Mutational analysis of a nanobody designed against a phage tail assembly chaperone

Target, a phage tail assembly chaperone from Ktedonobacterales (possibly a single domain of it): MSWQIIHRVLGLALVDTTFWQALQNDPRTALREGGFQLTEKEQEAFCNLPRNNLSELSQQLLESLPAE

Starting binder, a 125-residue nanobody (VHH): QVQLQESGGGLVQAGGSLRLSCAASGHTSSIYAIGWFRQAPGKEREFVGAIFIVADSTSYADSVKDRFTISRDNAKNTVYLEMNNLKPEDTAVYYCAARLTFYRGVGRAENYDYWGQGTQVTVSS

In silico complex, binder last:
Amino acid sequence: MSWQIIHRVLGLALVDTTFWQALQNDPRTALREGGFQLTEKEQEAFCNLPRNNLSELSQQLLESLPAE
Amino acid sequence: QVQLQESGGGLVQAGGSLRLSCAASGHTSSIYAIGWFRQAPGKEREFVGAIFIVADSTSYADSVKDRFTISRDNAKNTVYLEMNNLKPEDTAVYYCAARLTFYRGVGRAENYDYWGQGTQVTVSS
Repeated sequence: MSWQIIHRVLGLALVDTTFWQALQNDPRTALREGGFQLTEKEQEAFCNLPRNNLSELSQQLLESLPAE
Repeated sequence: QVQLQESGGGLVQAGGSLRLSCAASGHTSSIYAIGWFRQAPGKEREFVGAIFIVADSTSYADSVKDRFTISRDNAKNTVYLEMNNLKPEDTAVYYCAARLTFYRGVGRAENYDYWGQGTQVTVSS
């Protein structure tokens, strides 16, 4: 399920500073190069939400994407 | 400090199958991805495919897509490369490599931190 993948993205960003910086700067490329197979809608959420702070991004993803 | 050991190479007829193993030891909990590369005599090392441990996904070079499958056994810290419908063009020394940190270009050999010693695969016609 896509929420498992999103949790793995956030988990990697928490422990891998290079990935977090890549996600901040170019989220589509970071997600693709990290092997994360997200839907277009999920990728757009990463692009359209503030990425200054991992905790804030995590909360906003919870609010922006459908629960499942 | 990760050590990698490939095994399972050998001689196989075209159309045949072979499964390679990559056993990892040391600080394996920090491994971000395991990649498979191959090198034929006189050629540059070429990307075959990778398994992303964190993303729980795989990626393959176009030349081996649909013929090769990468999987892993978490209990044994081992990654497998299952090669089917082998062709003479698949003849090479196969290497597994570990990548500890995210970096763009999963297919770029220079982005891998630790390497195995390689195992020879020879596909006869």

The site comprises target residues R8, L12, T18, F19, A22, T29, A30, R32, E33 and G34 in helices, and D16, G35, F36 and Q37 in loops. Numbering is sequential along each chain and follows no antibody scheme. Every structure here is computed, and every binding outcome is inferred from those models rather than measured. Each candidate is made from, and compared with, the best design so far, called the parent.

Introducing F52W and F102Y into the binder greatly raises its predicted affinity, and this candidate becomes the parent. The starting nanobody has no reliable placement on the target. Now binder W52, in CDR2, lies against target E33, G34 and G35 and hydrogen-bonds to the E33 backbone. Binder Y102, in CDR3, contacts target T18, F19, A22 and E33, and its backbone bonds to D16. Glycines leave the main chain exposed, which may suit a broad, flat indole, but neither mutation can be credited alone.

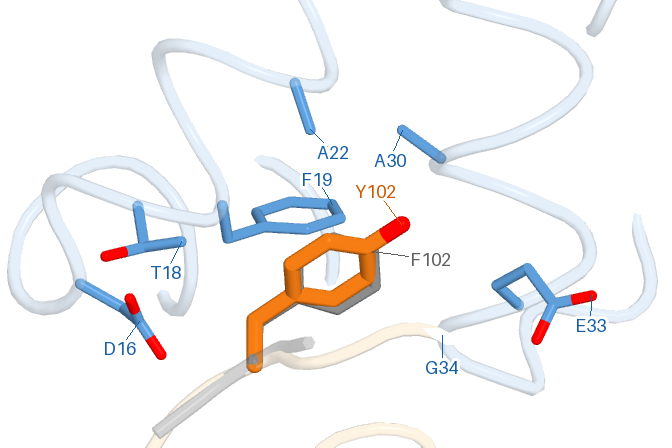
F102Y among target D16, T18, F19, A22 and E33, with the old side chain gray, the new one orange and target residues blue. The close-ups each come from a single predicted structure, whose polar contacts are dashed; the description keeps to bonds found in a majority of the models.

The predicted effect of Y103A on affinity is beneficial, and the mutation is carried forward. This CDR3 tyrosine makes no persistent target contact, and alanine only grazes target E33. The contacts do not explain the gain, although removing a bulky ring may help the loop settle.

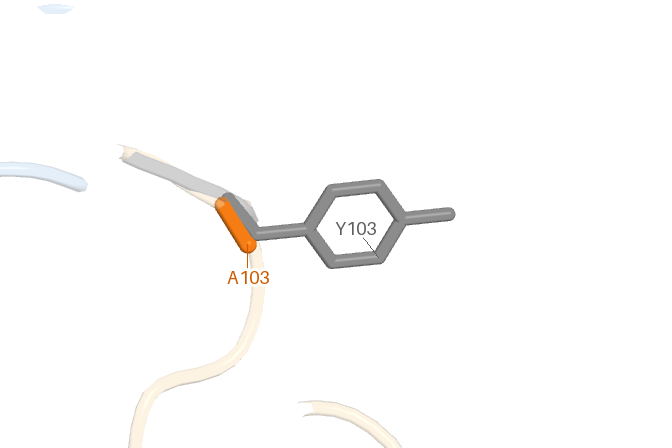
Y103A, with no target residue near enough to be drawn.

Following S57N and T101R, modelled binding is reduced, and the parent stays. In CDR2, N57 keeps serine's hydrogen bond to the target G35 backbone and adds contact with Q37. In CDR3, R101 has the same marginal contact with target D16 as threonine. Nothing here accounts for the decline, and an added contact evidently does not guarantee improvement.

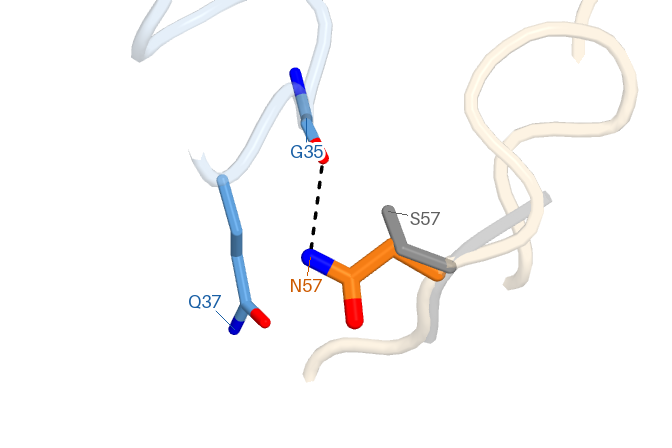
S57N beside target G35 and Q37.

D56W and Y102F together are expected to lower affinity sharply and are discarded. In CDR2, W56 still lies against target R8 but cannot form aspartate's salt bridge. Binder F102 keeps most of tyrosine's contacts, losing target A30 and gaining G34. The missing hydroxyl, the new bulk at position 56, or both may be responsible.

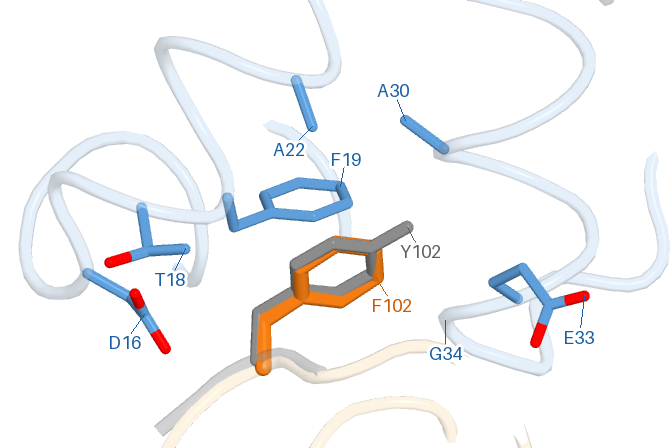
Y102F surrounded by target D16, T18, F19, A22, A30, E33 and G34.

For G105H, predicted affinity is similar to that of the parent, which is retained. Glycine and histidine at this CDR3 position both bond to target E33 through their own backbone, which probably explains why the added side chain matters little.

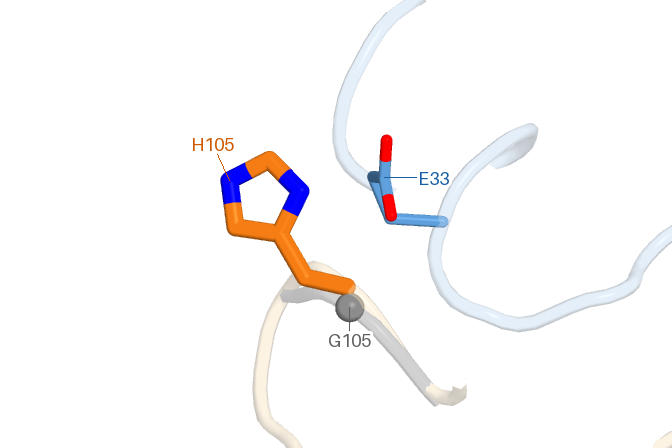
G105H next to target E33.

Introducing D56N and S57L lowers predicted affinity substantially, and neither is kept. In the parent, D56 forms a salt bridge with target R8, and S57 bonds to the target G35 backbone. Asparagine removes the charge and leucine removes the hydroxyl. The candidate cannot be placed reliably, so its contacts and each mutation's share of the loss are unknown.

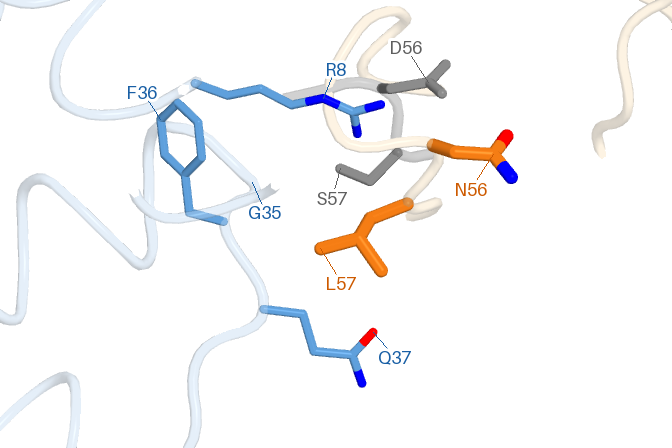
S57L and D56N near target R8, G35, F36 and Q37.

The computed effect of W52L with Y102M is strongly detrimental, leaving the parent in place. The parent's two rings cover target E33 to G35 and the patch around F19, whereas the candidate has no well-defined binding mode. Aliphatic side chains may be poor substitutes for these flat surfaces, and leucine cannot donate the indole's hydrogen bond.

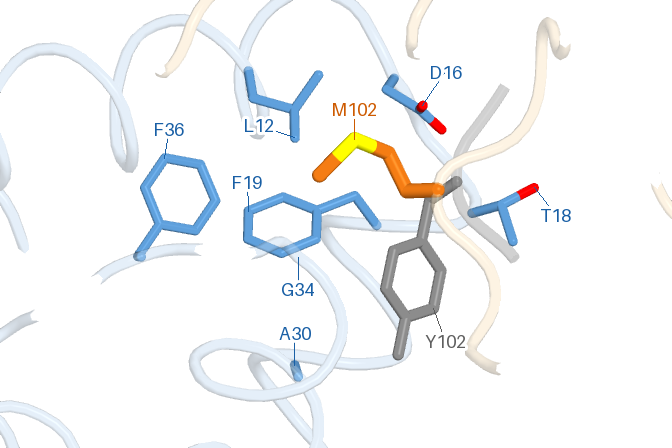
Y102M, overlaid on the parent's pose, with target L12, D16, T18, F19, A30, G34 and F36.

Following Y32F and D56R, predicted binding is enhanced, and this candidate becomes the parent. In CDR1, Y32 contacts target L12 and bonds to the E33 backbone. F32 gives up that bond, keeps L12 and gains G34, a plausible fit for a nonpolar ring. Binder R56 remains against target R8, but the salt bridge becomes a close approach of like charges. That would normally be unfavorable, so F32 may be compensating, though the two effects are not separated. The salt bridge is dispensable in this combination.

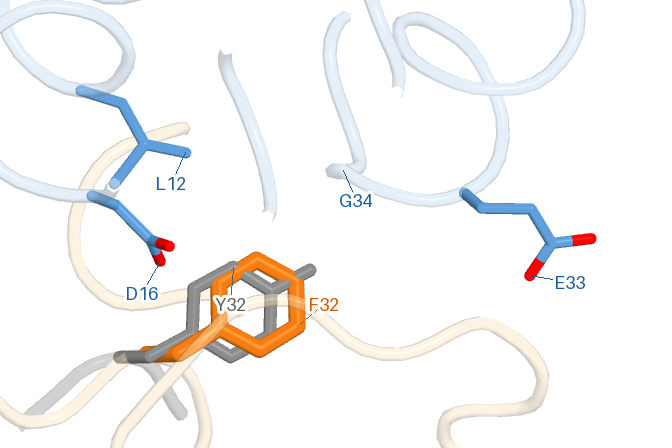
Y32F with target L12, D16, E33 and G34.

A55D and Y102F are expected to lower affinity by a large margin and are dropped. In the parent, CDR2 residue A55 rests against target G35 and F36, and Y102 spans the patch from T18 to G34. The candidate has no dependable placement. A carboxylate may be costly beside target F36, and Y102F again accompanies a large loss, but neither is tested alone.

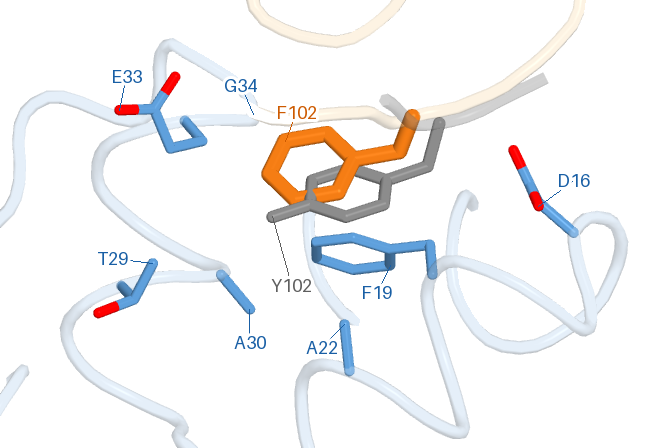
Y102F, superimposed on the parent's pose, near target D16, F19, A22, T29, A30, E33 and G34.

For W52Y with T101P, predicted affinity is lower, so the parent stands. Binder Y52 still covers target G34 and G35 but loses both the packing and the hydrogen bond with E33. Binder P101 only skims target D16, as threonine does, and also T18. The unchanged Y102 loses target A30. The smaller ring may cover the site less well, or proline may displace its CDR3 neighbor.

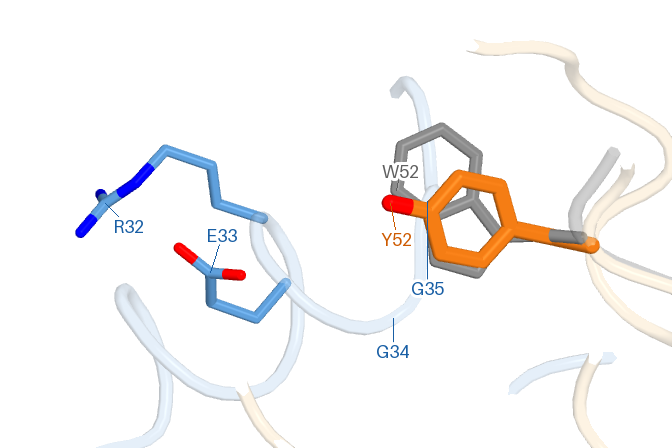
W52Y against target R32, E33, G34 and G35.

Introducing V54E keeps predicted affinity about the same, and the parent is unchanged. This CDR2 valine contacts target R8, L12 and F36, while glutamate retains R8 and L12. No salt bridge with R8 appears, so placing opposite charges close together brings no evident reward here.

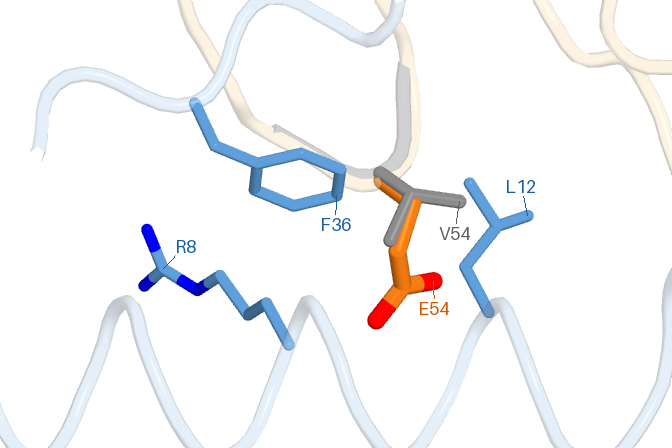
V54E beside target R8, L12 and F36.

The expected effect of Y102Q with V106L is severely detrimental, and both are set aside. In the parent, Y102 has broad contacts around target F19, whereas V106, also in CDR3, only brushes target E33. The candidate's position on the target is uncertain. Loss of the ring seems the likelier cause, although this pair cannot establish it.

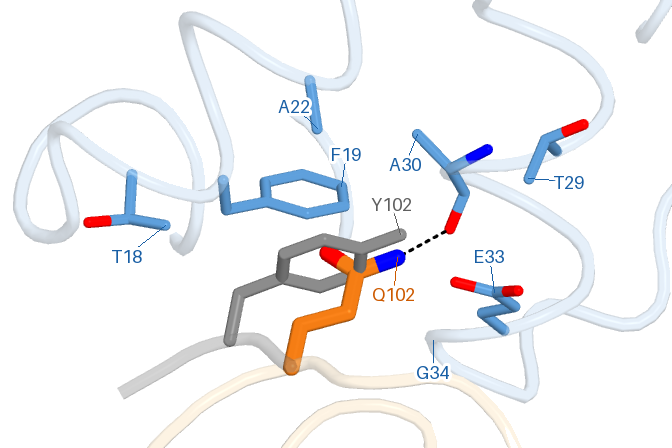
Y102Q among target T18, F19, A22, T29, A30, E33 and G34.

Following F32A and T101I, computed binding is reduced, and the parent is kept. Binder A32 makes no lasting contact where phenylalanine reaches target L12 and G34. Binder I101 remains peripheral, adding a light touch on target T18 to that on D16. Lost nonpolar packing is a reasonable explanation, but every candidate altering T101 also fares worse, so that change may contribute.

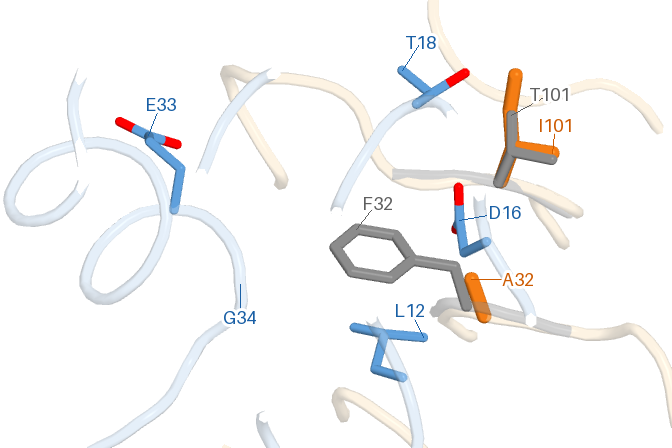
F32A and T101I with target L12, D16, T18, E33 and G34.

Y102R alone is expected to lower affinity greatly and is not adopted. Tyrosine lies across target T18, F19, A22, A30, E33 and G34, while arginine yields no credible bound arrangement. This single mutation shows the importance of position 102. The partly nonpolar patch apparently suits a ring better than a flexible cation, despite the acidic target residues D16 and E33 nearby.

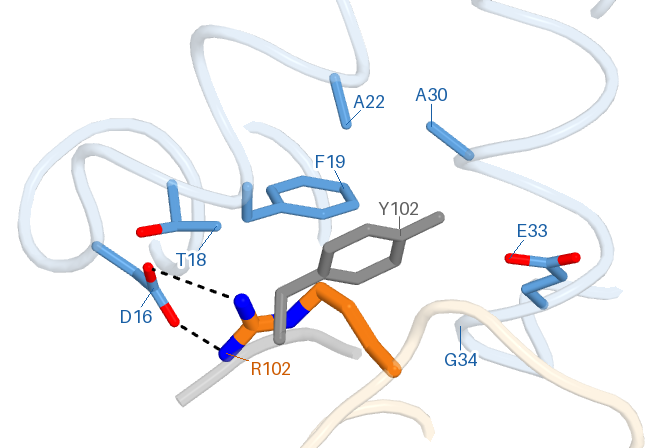
Y102R with target D16, T18, F19, A22, A30, E33 and G34.

For V54A with V106I, modelled affinity is similar, and the parent remains. Binder A54 keeps target L12 but loses R8 and F36, and I106, like valine, scarcely reaches target E33. Binder W52 also loses its packing against E33. These contacts appear to be expendable, unless the two mutations offset each other.

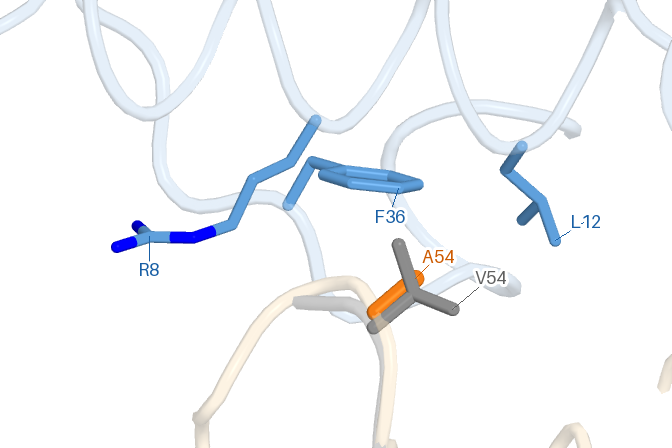
V54A near target R8, L12 and F36.

Introducing Y102P and R104G lowers predicted affinity steeply, and the candidate is discarded. Of tyrosine's partners, P102 keeps only target T18 and F19. The backbone bond to target D16 disappears, consistent with proline lacking an amide hydrogen. In CDR3, G104 trades arginine's packing against target T29 and E33 for a backbone bond to E33, while binder G105 loses its own. Both mutations remove contact surface and may reshape the loop.

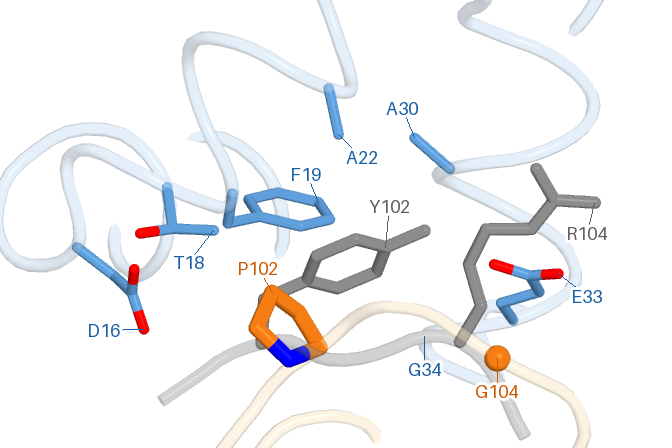
Y102P and R104G with target D16, T18, F19, A22, A30, E33 and G34.

The best design overall carries Y32F, F52W, D56R, F102Y and Y103A. It is predicted to bind far better than the starting nanobody, through a confidently modelled interface.

Final binder: QVQLQESGGGLVQAGGSLRLSCAASGHTSSIFAIGWFRQAPGKEREFVGAIWIVARSTSYADSVKDRFTISRDNAKNTVYLEMNNLKPEDTAVYYCAARLTYARGVGRAENYDYWGQGTQVTVSS

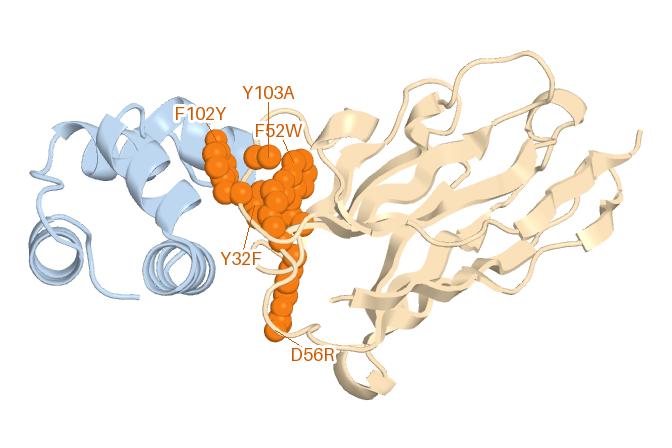
The final complex, with the target pale blue, the binder pale orange and side chains that differ from the start as orange spheres.

The predictions favor an interface built on aromatic binder residues. Tyrosine at 102 covers the target patch around F19, and every candidate replacing it fares far worse, although only arginine is tested alone. Tryptophan at 52 covers target E33 to G35 and bonds to the backbone there, while phenylalanine at 32 meets target L12 and G34. The evidence for both comes from paired mutations.

Around these rings, the favored binder keeps a small A55 against target G35 and F36, S57 bonded to the G35 backbone, R104 against target T29 and E33, and a backbone bond from position 105 to E33. Alanine is preferred to tyrosine at binder position 103, while positions 54, 105 and 106 tolerate some variation. Charge pairing with target R8 is not required. The predictions argue against removing the rings and, less certainly, against a charge at 55, leucine at 57, glycine at 104 or replacement of T101.